The target is the EngA-type G domain of the GTPase Der from Flavobacterium johnsoniae.

Target sequence: NIVAIVGRPNVGKSTLFNRLIQRREAIVDSVSGVTRDRNYGKSEWNGKEFSVIDTGGYVRGSDDVFEGEIRKQVELAIDEADVIIFVVDVEEGITPMDETVAKLLRKVTKPVLLAVNKVDNAMREKDAIEFYNLGLGDYYTFASISGSGTGDLLDALIDAFPEKP

Starting minibinder sequence: RVFEYLEFLAERLGSRELYEAIQEVKRKEAEGDEAGADRALMRLARVMRRLRRKHRRELLELRRDWSALVEAQ

Here is the predicted structure of the unmutated complex.
């Protein structure tokens, strides 16, 4: 079970990644016969293990994401993950980069969890309602600094993974 | 789009509480009562948080249906 975290720079992807993982692990892609150097975080919630693709920008040493590069980030997530978490920032609202990601994700049949960061009070819970406009259905609010809301997000993540026969 | 999705959910989940919360927001906005609309939106957010916890799997499945409708427009 693999989850990817996507979103524009500075929405809190790395903070969420680090909060979810318990250890780092490199995985070799043997299916295609091509070795890929990827770092994954391993984690567990409610007795179910999963892997988180490290998309925090470390792969190329750059934290900046341009429109063309964010498309590549999302396409990688679509190709490799079973579930995609799309992180947005309630303080900045919907940005043009958020709309670009949303457009790509609306076409995805895999589960997509819209996660709205920096929601630490009732006024911000109200402000988060605008994110329904992304056309991605329900969202999950959280505050990565405090960890508030991550339990609900993790519950949804576990429910989103495919059931095994 | 916000109300369209939320009304879609109210129907699919059979939630009178959600329906009423939506109507309260619409009423306060139509009256020009900005403070009342903010309070109604806070209540709506609280209702939705409860429903998200109660209906996690159903809402995950409905996302795909909803996103497909948005793409079709």
């Amino acid at each position: 079970n693999i989850v990817a975290i996507v979103g524009r720079p500075n929405v809190g992807k790395s903070t969420l990644f680090n909060r979810l993982i318990q250890r780092r692990e490199a995985i070799v892609d043997s299916v295609s016969g091509v070795t890929r150097d990827r770092n994954y975080g391993k984690s567990e919630w409610n007795g179910k293990e999963f892997s988180v693709i490290d998309t925090g920008g470390y792969v190329r040493g750059s934290d900046d994401v341009f429109e063309g590069e964010i498309r590549k980030q999302v396409e990688l997530a679509i190709d490799e993950a079973d579930v995609i978490i799309f992180v947005v920032d309630v303080e900045e609202g919907i940005t043009p980069m958020d709309e670009t990601v949303a457009k790509l994700l609306r076409k995805v049949t895999k589960p997509v969890l819209l996660a709205v960061n920096k929601v630490d009070n009732a006024m911000r819970e109200k402000d988060a309602i605008e994110f329904y406009n992304l056309g991605l259905g329900d969202y999950y609010t959280f505050a990565s600094i405090s960890g508030s809301g991550t339990g609900d997000l993790l519950d949804a993540l576990i429910d989103a993974f495919p059931e095994k026969p | 789009r916000v109300f369209e999705y939320l009304e879609f959910l109210a129907e699919r989940l059979g939630s009178r509480e959600l329906y009423e919360a939506i109507q309260e927001v619409k009423r306060k906005e139509a009256e020009g009562d900005e403070a009342g609309a903010d309070r109604a939106l806070m209540r709506l957010a609280r209702v939705m948080r409860r429903l998200r916890r109660k209906h996690r799997r159903e809402l995950l499945e409905l996302r795909r249906d909803w996103s497909a409708l948005v793409e079709a427009q």

Every structure and binding effect described here is a computational prediction, not a measurement.

Computed against the starting sequence, the mutant combining V2S, R53N, L59H and L60A is strongly negative for binding. The binder's Ser2 gives up valine's packing on target Tyr132, Asn53 loses arginine's salt bridge to target Asp152, and Ala60 no longer reaches target Asp159 and Ala160. Binder His59 does add a hydrogen bond to the backbone of target Val112. The losses probably outweigh this gain, although no single substitution can be blamed. The starting sequence remains the parent sequence.

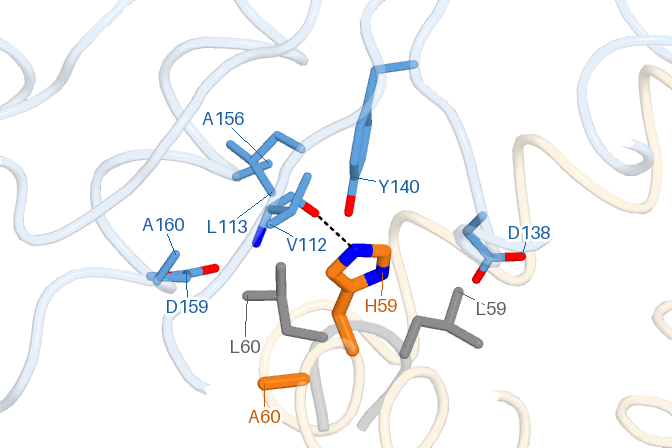
L59H and L60A, with old side chains in gray, new ones in orange, and target residues including Val112, Asp138, Asp159 and Ala160 in blue. Throughout, dashed lines are the polar contacts of just the one model drawn; the text goes by what most predictions agree on, which may be fewer bonds.

For L60I, the computed result is tighter binding to the target. Leucine at this position in the binder's fourth helix rests against target Asp159 and Ala160. Isoleucine keeps those contacts and also reaches target Leu113 and Ala156. The side chains are the same size, so the benefit probably comes from shape: branching nearer the backbone seems to suit this largely nonpolar patch. L60I joins the parent sequence.

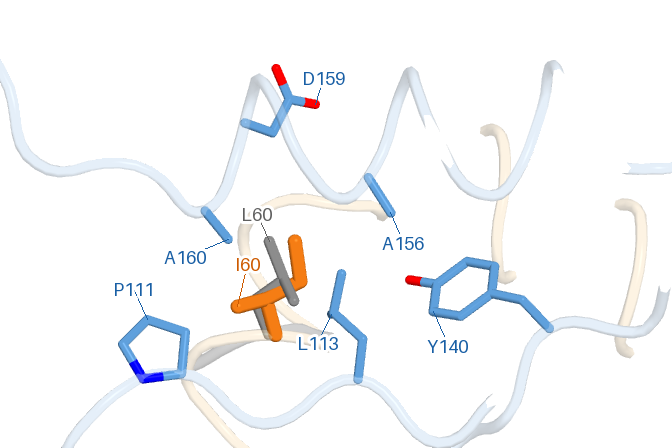
L60I beside target Leu113, Ala156, Asp159 and Ala160.

I60R amounts to a large predicted setback. The binder's new arginine hydrogen bonds to the backbone of target Asp159, but loses isoleucine's contacts with target Leu113 and Ala156. A nearby aspartate can make a positive charge look attractive, yet no salt bridge forms. Nonpolar packing appears to matter more here, and Ile60 stays in the binder.

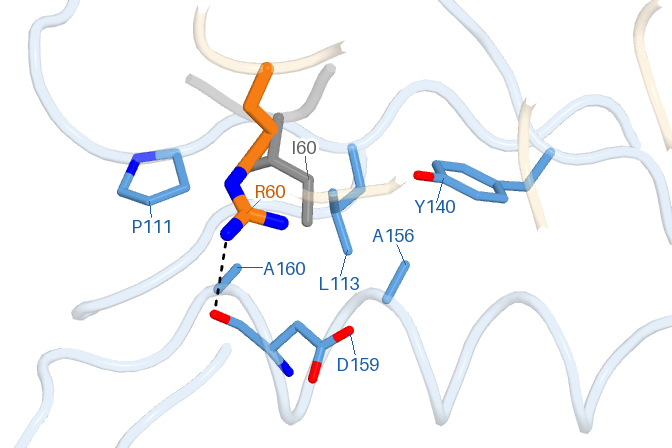
I60R beside target Leu113, Ala156, Asp159 and Ala160.

The V2W mutant is modelled as probably a worse binder. Valine, in the binder's first helix, touches target Tyr132, while tryptophan spreads onto target Ile129 and Asn133 as well. Elsewhere, however, binder Tyr5 loses its packing and side-chain hydrogen bond with target Asp138, and binder Ile60 leaves target Leu113. Accommodating the bulky ring may disturb the rest of the interface, and the parent sequence keeps valine.

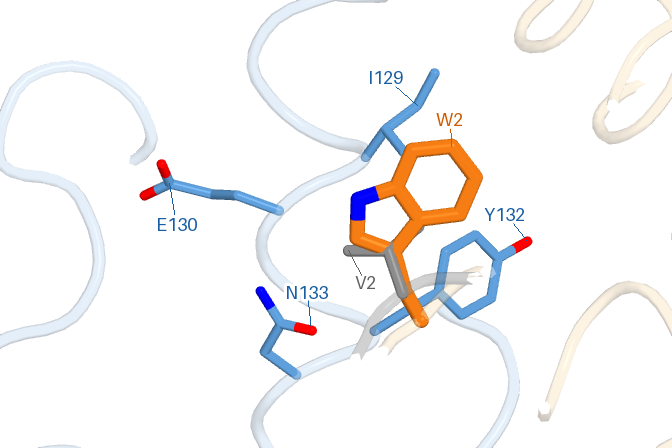
V2W with target Ile129, Tyr132 and Asn133.

If the binder undergoes V2I, F8K, R16K and M42E together, its complex with the target is expected to form less readily. Binder Ile2 adds contacts with target Ile129 and Asn133, while positions 8 and 16 have no lasting contact before or after. Binder Glu42 stays against target Lys126 but loses methionine's contact with target Met123. The salt bridge from binder Asp38 to target Lys126 also disappears, as does some packing by binder Tyr5. These effects cannot be separated, and none of the substitutions is kept.

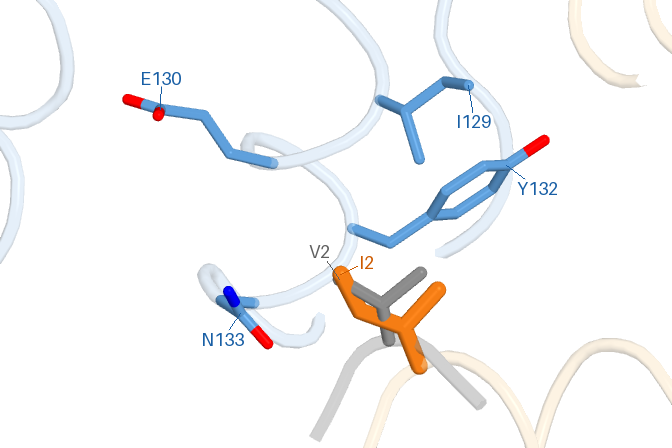
V2I with target Ile129, Tyr132 and Asn133.

The predicted effect of R52H on binding is unfavorable. From the binder's third helix, Arg52 hydrogen bonds to target Tyr132 and the backbone of target Tyr139. Histidine only lies against target Gly137 and Asp138. The whole binder shifts, and its Val2 and Tyr5 come away from target Tyr132. Arginine's reach and hydrogen-bond donors probably help set the binder's orientation, and it is retained.

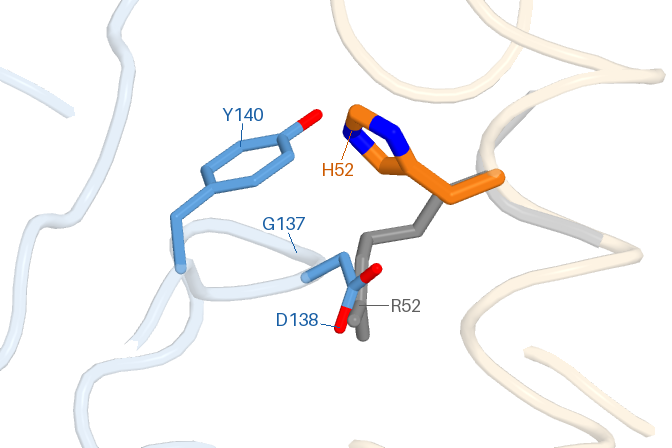
R52H near target Gly137, Asp138 and Tyr140, with the old binder overlaid on the new pose.

Compared with the parent sequence, E71A is computed to be negative for binding. Near the end of the binder's fourth helix, Glu71 lies against target Arg106 and Lys107 and forms a salt bridge with the arginine. Alanine has neither the length nor the charge to engage this basic patch, which probably explains the result. The glutamate stays.

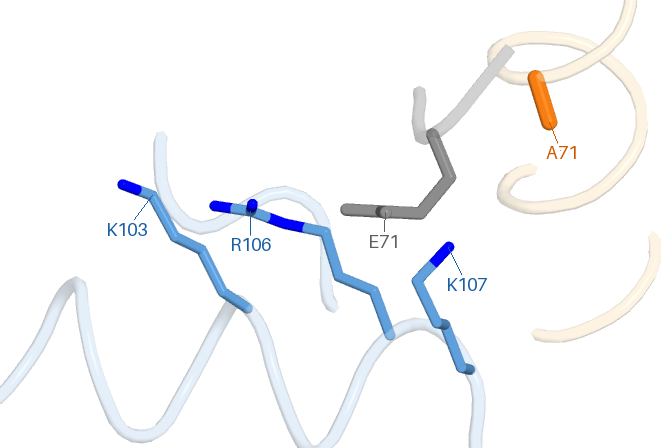
E71A facing target Lys103, Arg106 and Lys107.

For R1L, the computation gives essentially unaltered binding. The binder's first residue goes from grazing target Asn133 to resting against it, while binder Tyr5 loses a hydrogen bond to target Asp138. Small gains and losses may cancel, and the positive charge seems dispensable here. The substitution is not carried forward.

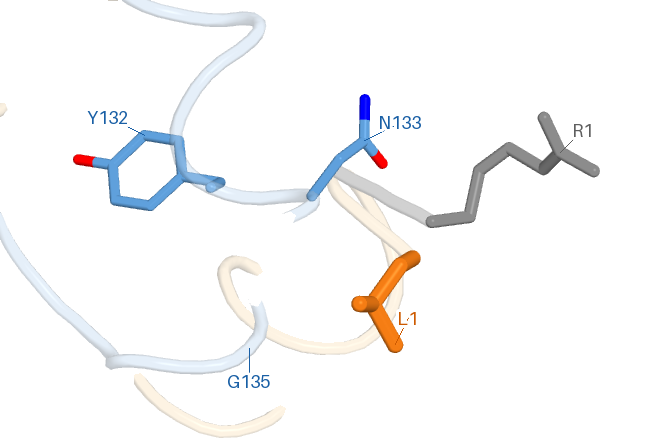
R1L near target Tyr132, Asn133 and Gly135.

A45V comes out as a predicted improvement. In the parent sequence, this alanine in the third helix touches target Glu125, whereas valine meets target Ile129. Pairing a slightly larger aliphatic side chain with an aliphatic partner plausibly buries nonpolar surface better, even though binder Leu44 gives up its own contact with that isoleucine. A45V joins L60I in the parent sequence.

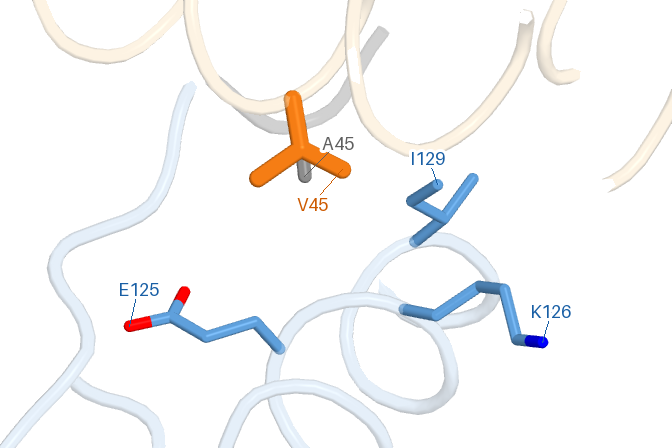
A45V beside target Glu125, Lys126 and Ile129.

Modelling marks L59R as probably a worse binder. Binder Leu59 leans on target Asp138, and arginine keeps the contact while adding a salt bridge. Meanwhile, binder Arg52 loses its own salt bridge to that aspartate and its hydrogen bond to target Tyr132. The arginines may be competing for the same partner, so a new ion pair need not be a net gain. The parent sequence is unchanged.

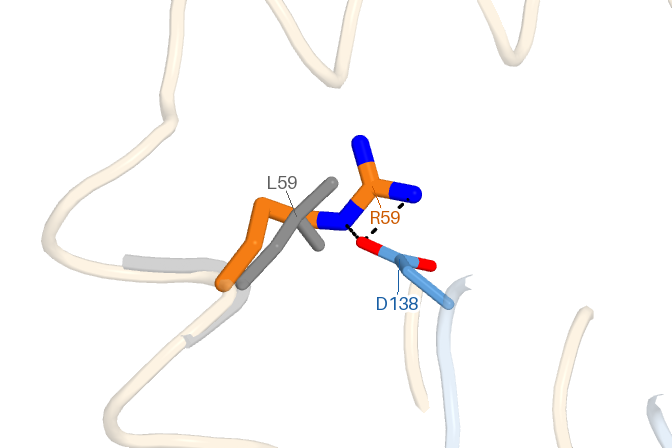
L59R next to target Asp138.

If the binder undergoes L69I, the complex is predicted to form about as readily as before. Neither side chain makes lasting contact with the target from this spot in the fourth helix, which fits a neutral result. Some contacts of binder Arg53, Arg56 and Arg57 drop away without evident cost. Leucine is retained.

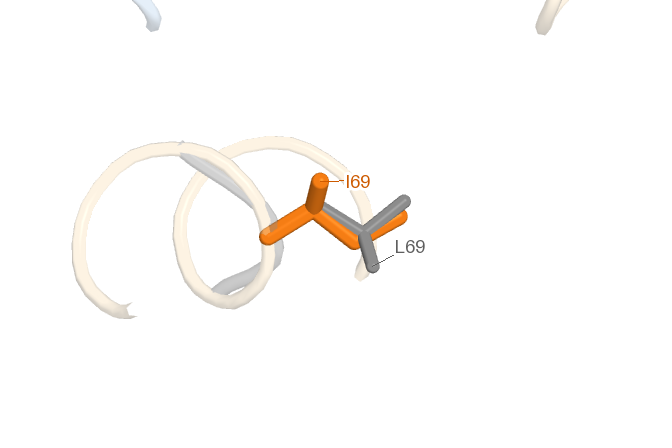
L69I, with no target residue near enough to be shown.

The combined effect of R1M, M48L, R49K and L59I on predicted binding is favorable. Binder Met1 removes a positive charge from near target Arg106, and its backbone hydrogen bonds to target Asn133. Binder Leu48 settles against target Tyr132, which methionine only brushes. Binder Lys49 preserves the salt bridge to target Glu125 and adds packing there, while Ile59 keeps leucine's contact with target Asp138. Less repulsion and closer packing could both contribute, but no substitution can be credited alone. All four enter the parent sequence.

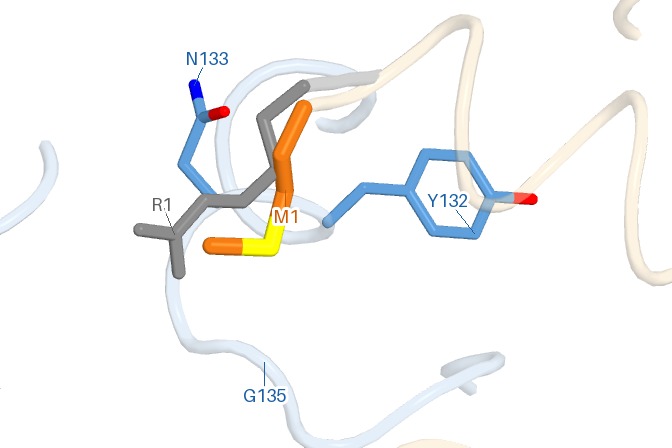
R1M near target Tyr132, Asn133 and Gly135.

Computed against this parent sequence, S67A is roughly flat for binding. In the binder's fourth helix, alanine keeps serine's contact with target Arg106 but cannot make its hydrogen bond to the backbone of target Gly135. That bond seems to add little, perhaps because water can satisfy the same groups. The serine remains.

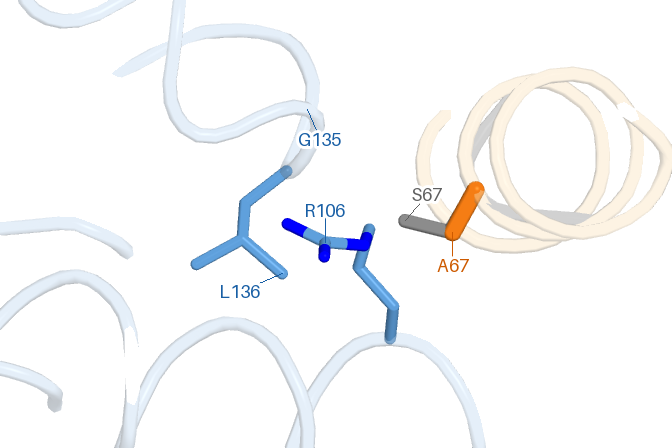
S67A with target Arg106, Gly135 and Leu136.

For Y5W, the computed outcome is weaker binding. Either ring in the binder's first helix covers target Tyr132, Gly137 and Asp138, but only tyrosine hydrogen bonds to the aspartate's side chain and backbone. Binder Val45, Leu48 and Lys49 also lose packing in the mutant. The missing hydroxyl and the extra bulk may both matter, and the binder keeps Tyr5.

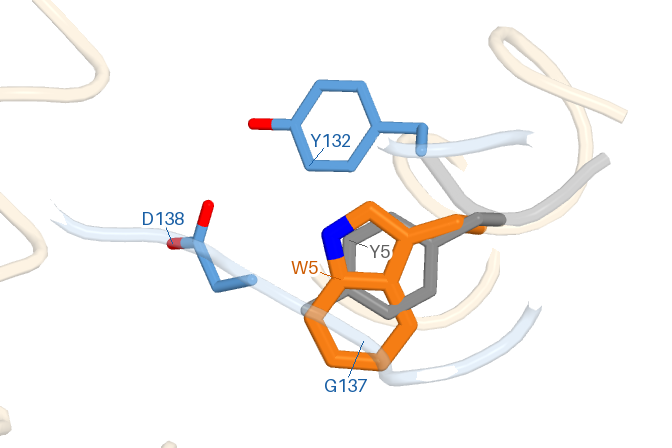
Y5W against target Tyr132, Gly137 and Asp138.

R57H amounts to a slight predicted setback. Arg57, in the binder's fourth helix, forms a salt bridge with target Asp159, which the shorter, mostly uncharged histidine scarcely reaches. Losing that pair is a likely cause, although binder Met1 also parts from target Asn133, a distant change that the local contacts do not explain. The substitution is dropped.

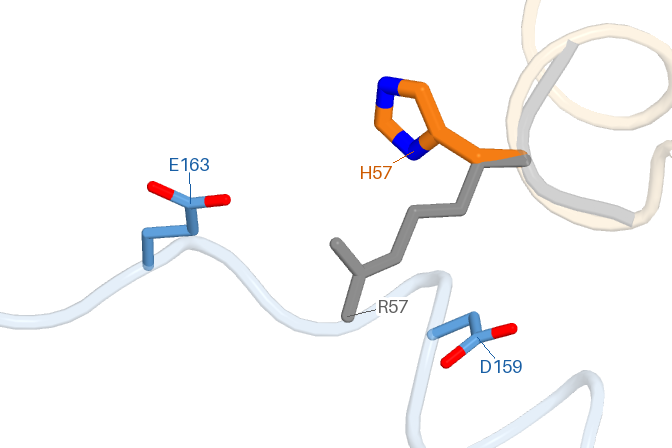
R57H near target Asp159 and Glu163.

The best design overall carries R1M, A45V, M48L, R49K, L59I and L60I. It is predicted to bind far better than the starting sequence, and its interface is modelled with confidence.

Final sequence: MVFEYLEFLAERLGSRELYEAIQEVKRKEAEGDEAGADRALMRLVRVLKRLRRKHRREIIELRRDWSALVEAQ

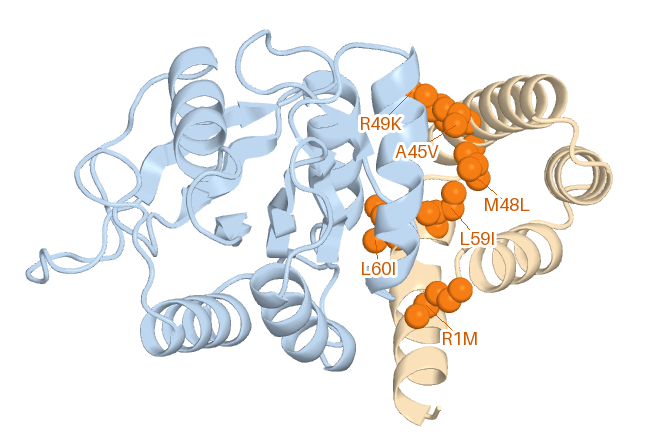
The final complex, with the target in pale blue, the binder in pale orange and the substituted side chains as orange spheres.

The predictions favor a binder that meets this target's nonpolar patches with compact aliphatic side chains. The clearest cases are binder Ile60 against target Leu113 and Ala156, and binder Val45 against target Ile129. Binder Val2 and Leu48 cover target Tyr132, though Leu48, like Met1, Lys49 and Ile59, is supported only as part of a group.

Around that packing, the predictions favor polar side chains with the reach to meet specific partners. Binder Tyr5 and Arg52 supply hydrogen bonds to the surface formed by target Tyr132, Asp138 and Tyr139. Binder position 71 prefers glutamate to alanine opposite target Arg106, and position 57 mildly prefers arginine to histidine opposite target Asp159. Binder positions 67 and 69 tolerate conservative substitutions.

In the binder, the predictions argue against arginine at 59 or 60, tryptophan at 2 or 5, and histidine at 52. Several of these make new contacts while established ones are lost, so judge each substitution by what happens across the whole interface.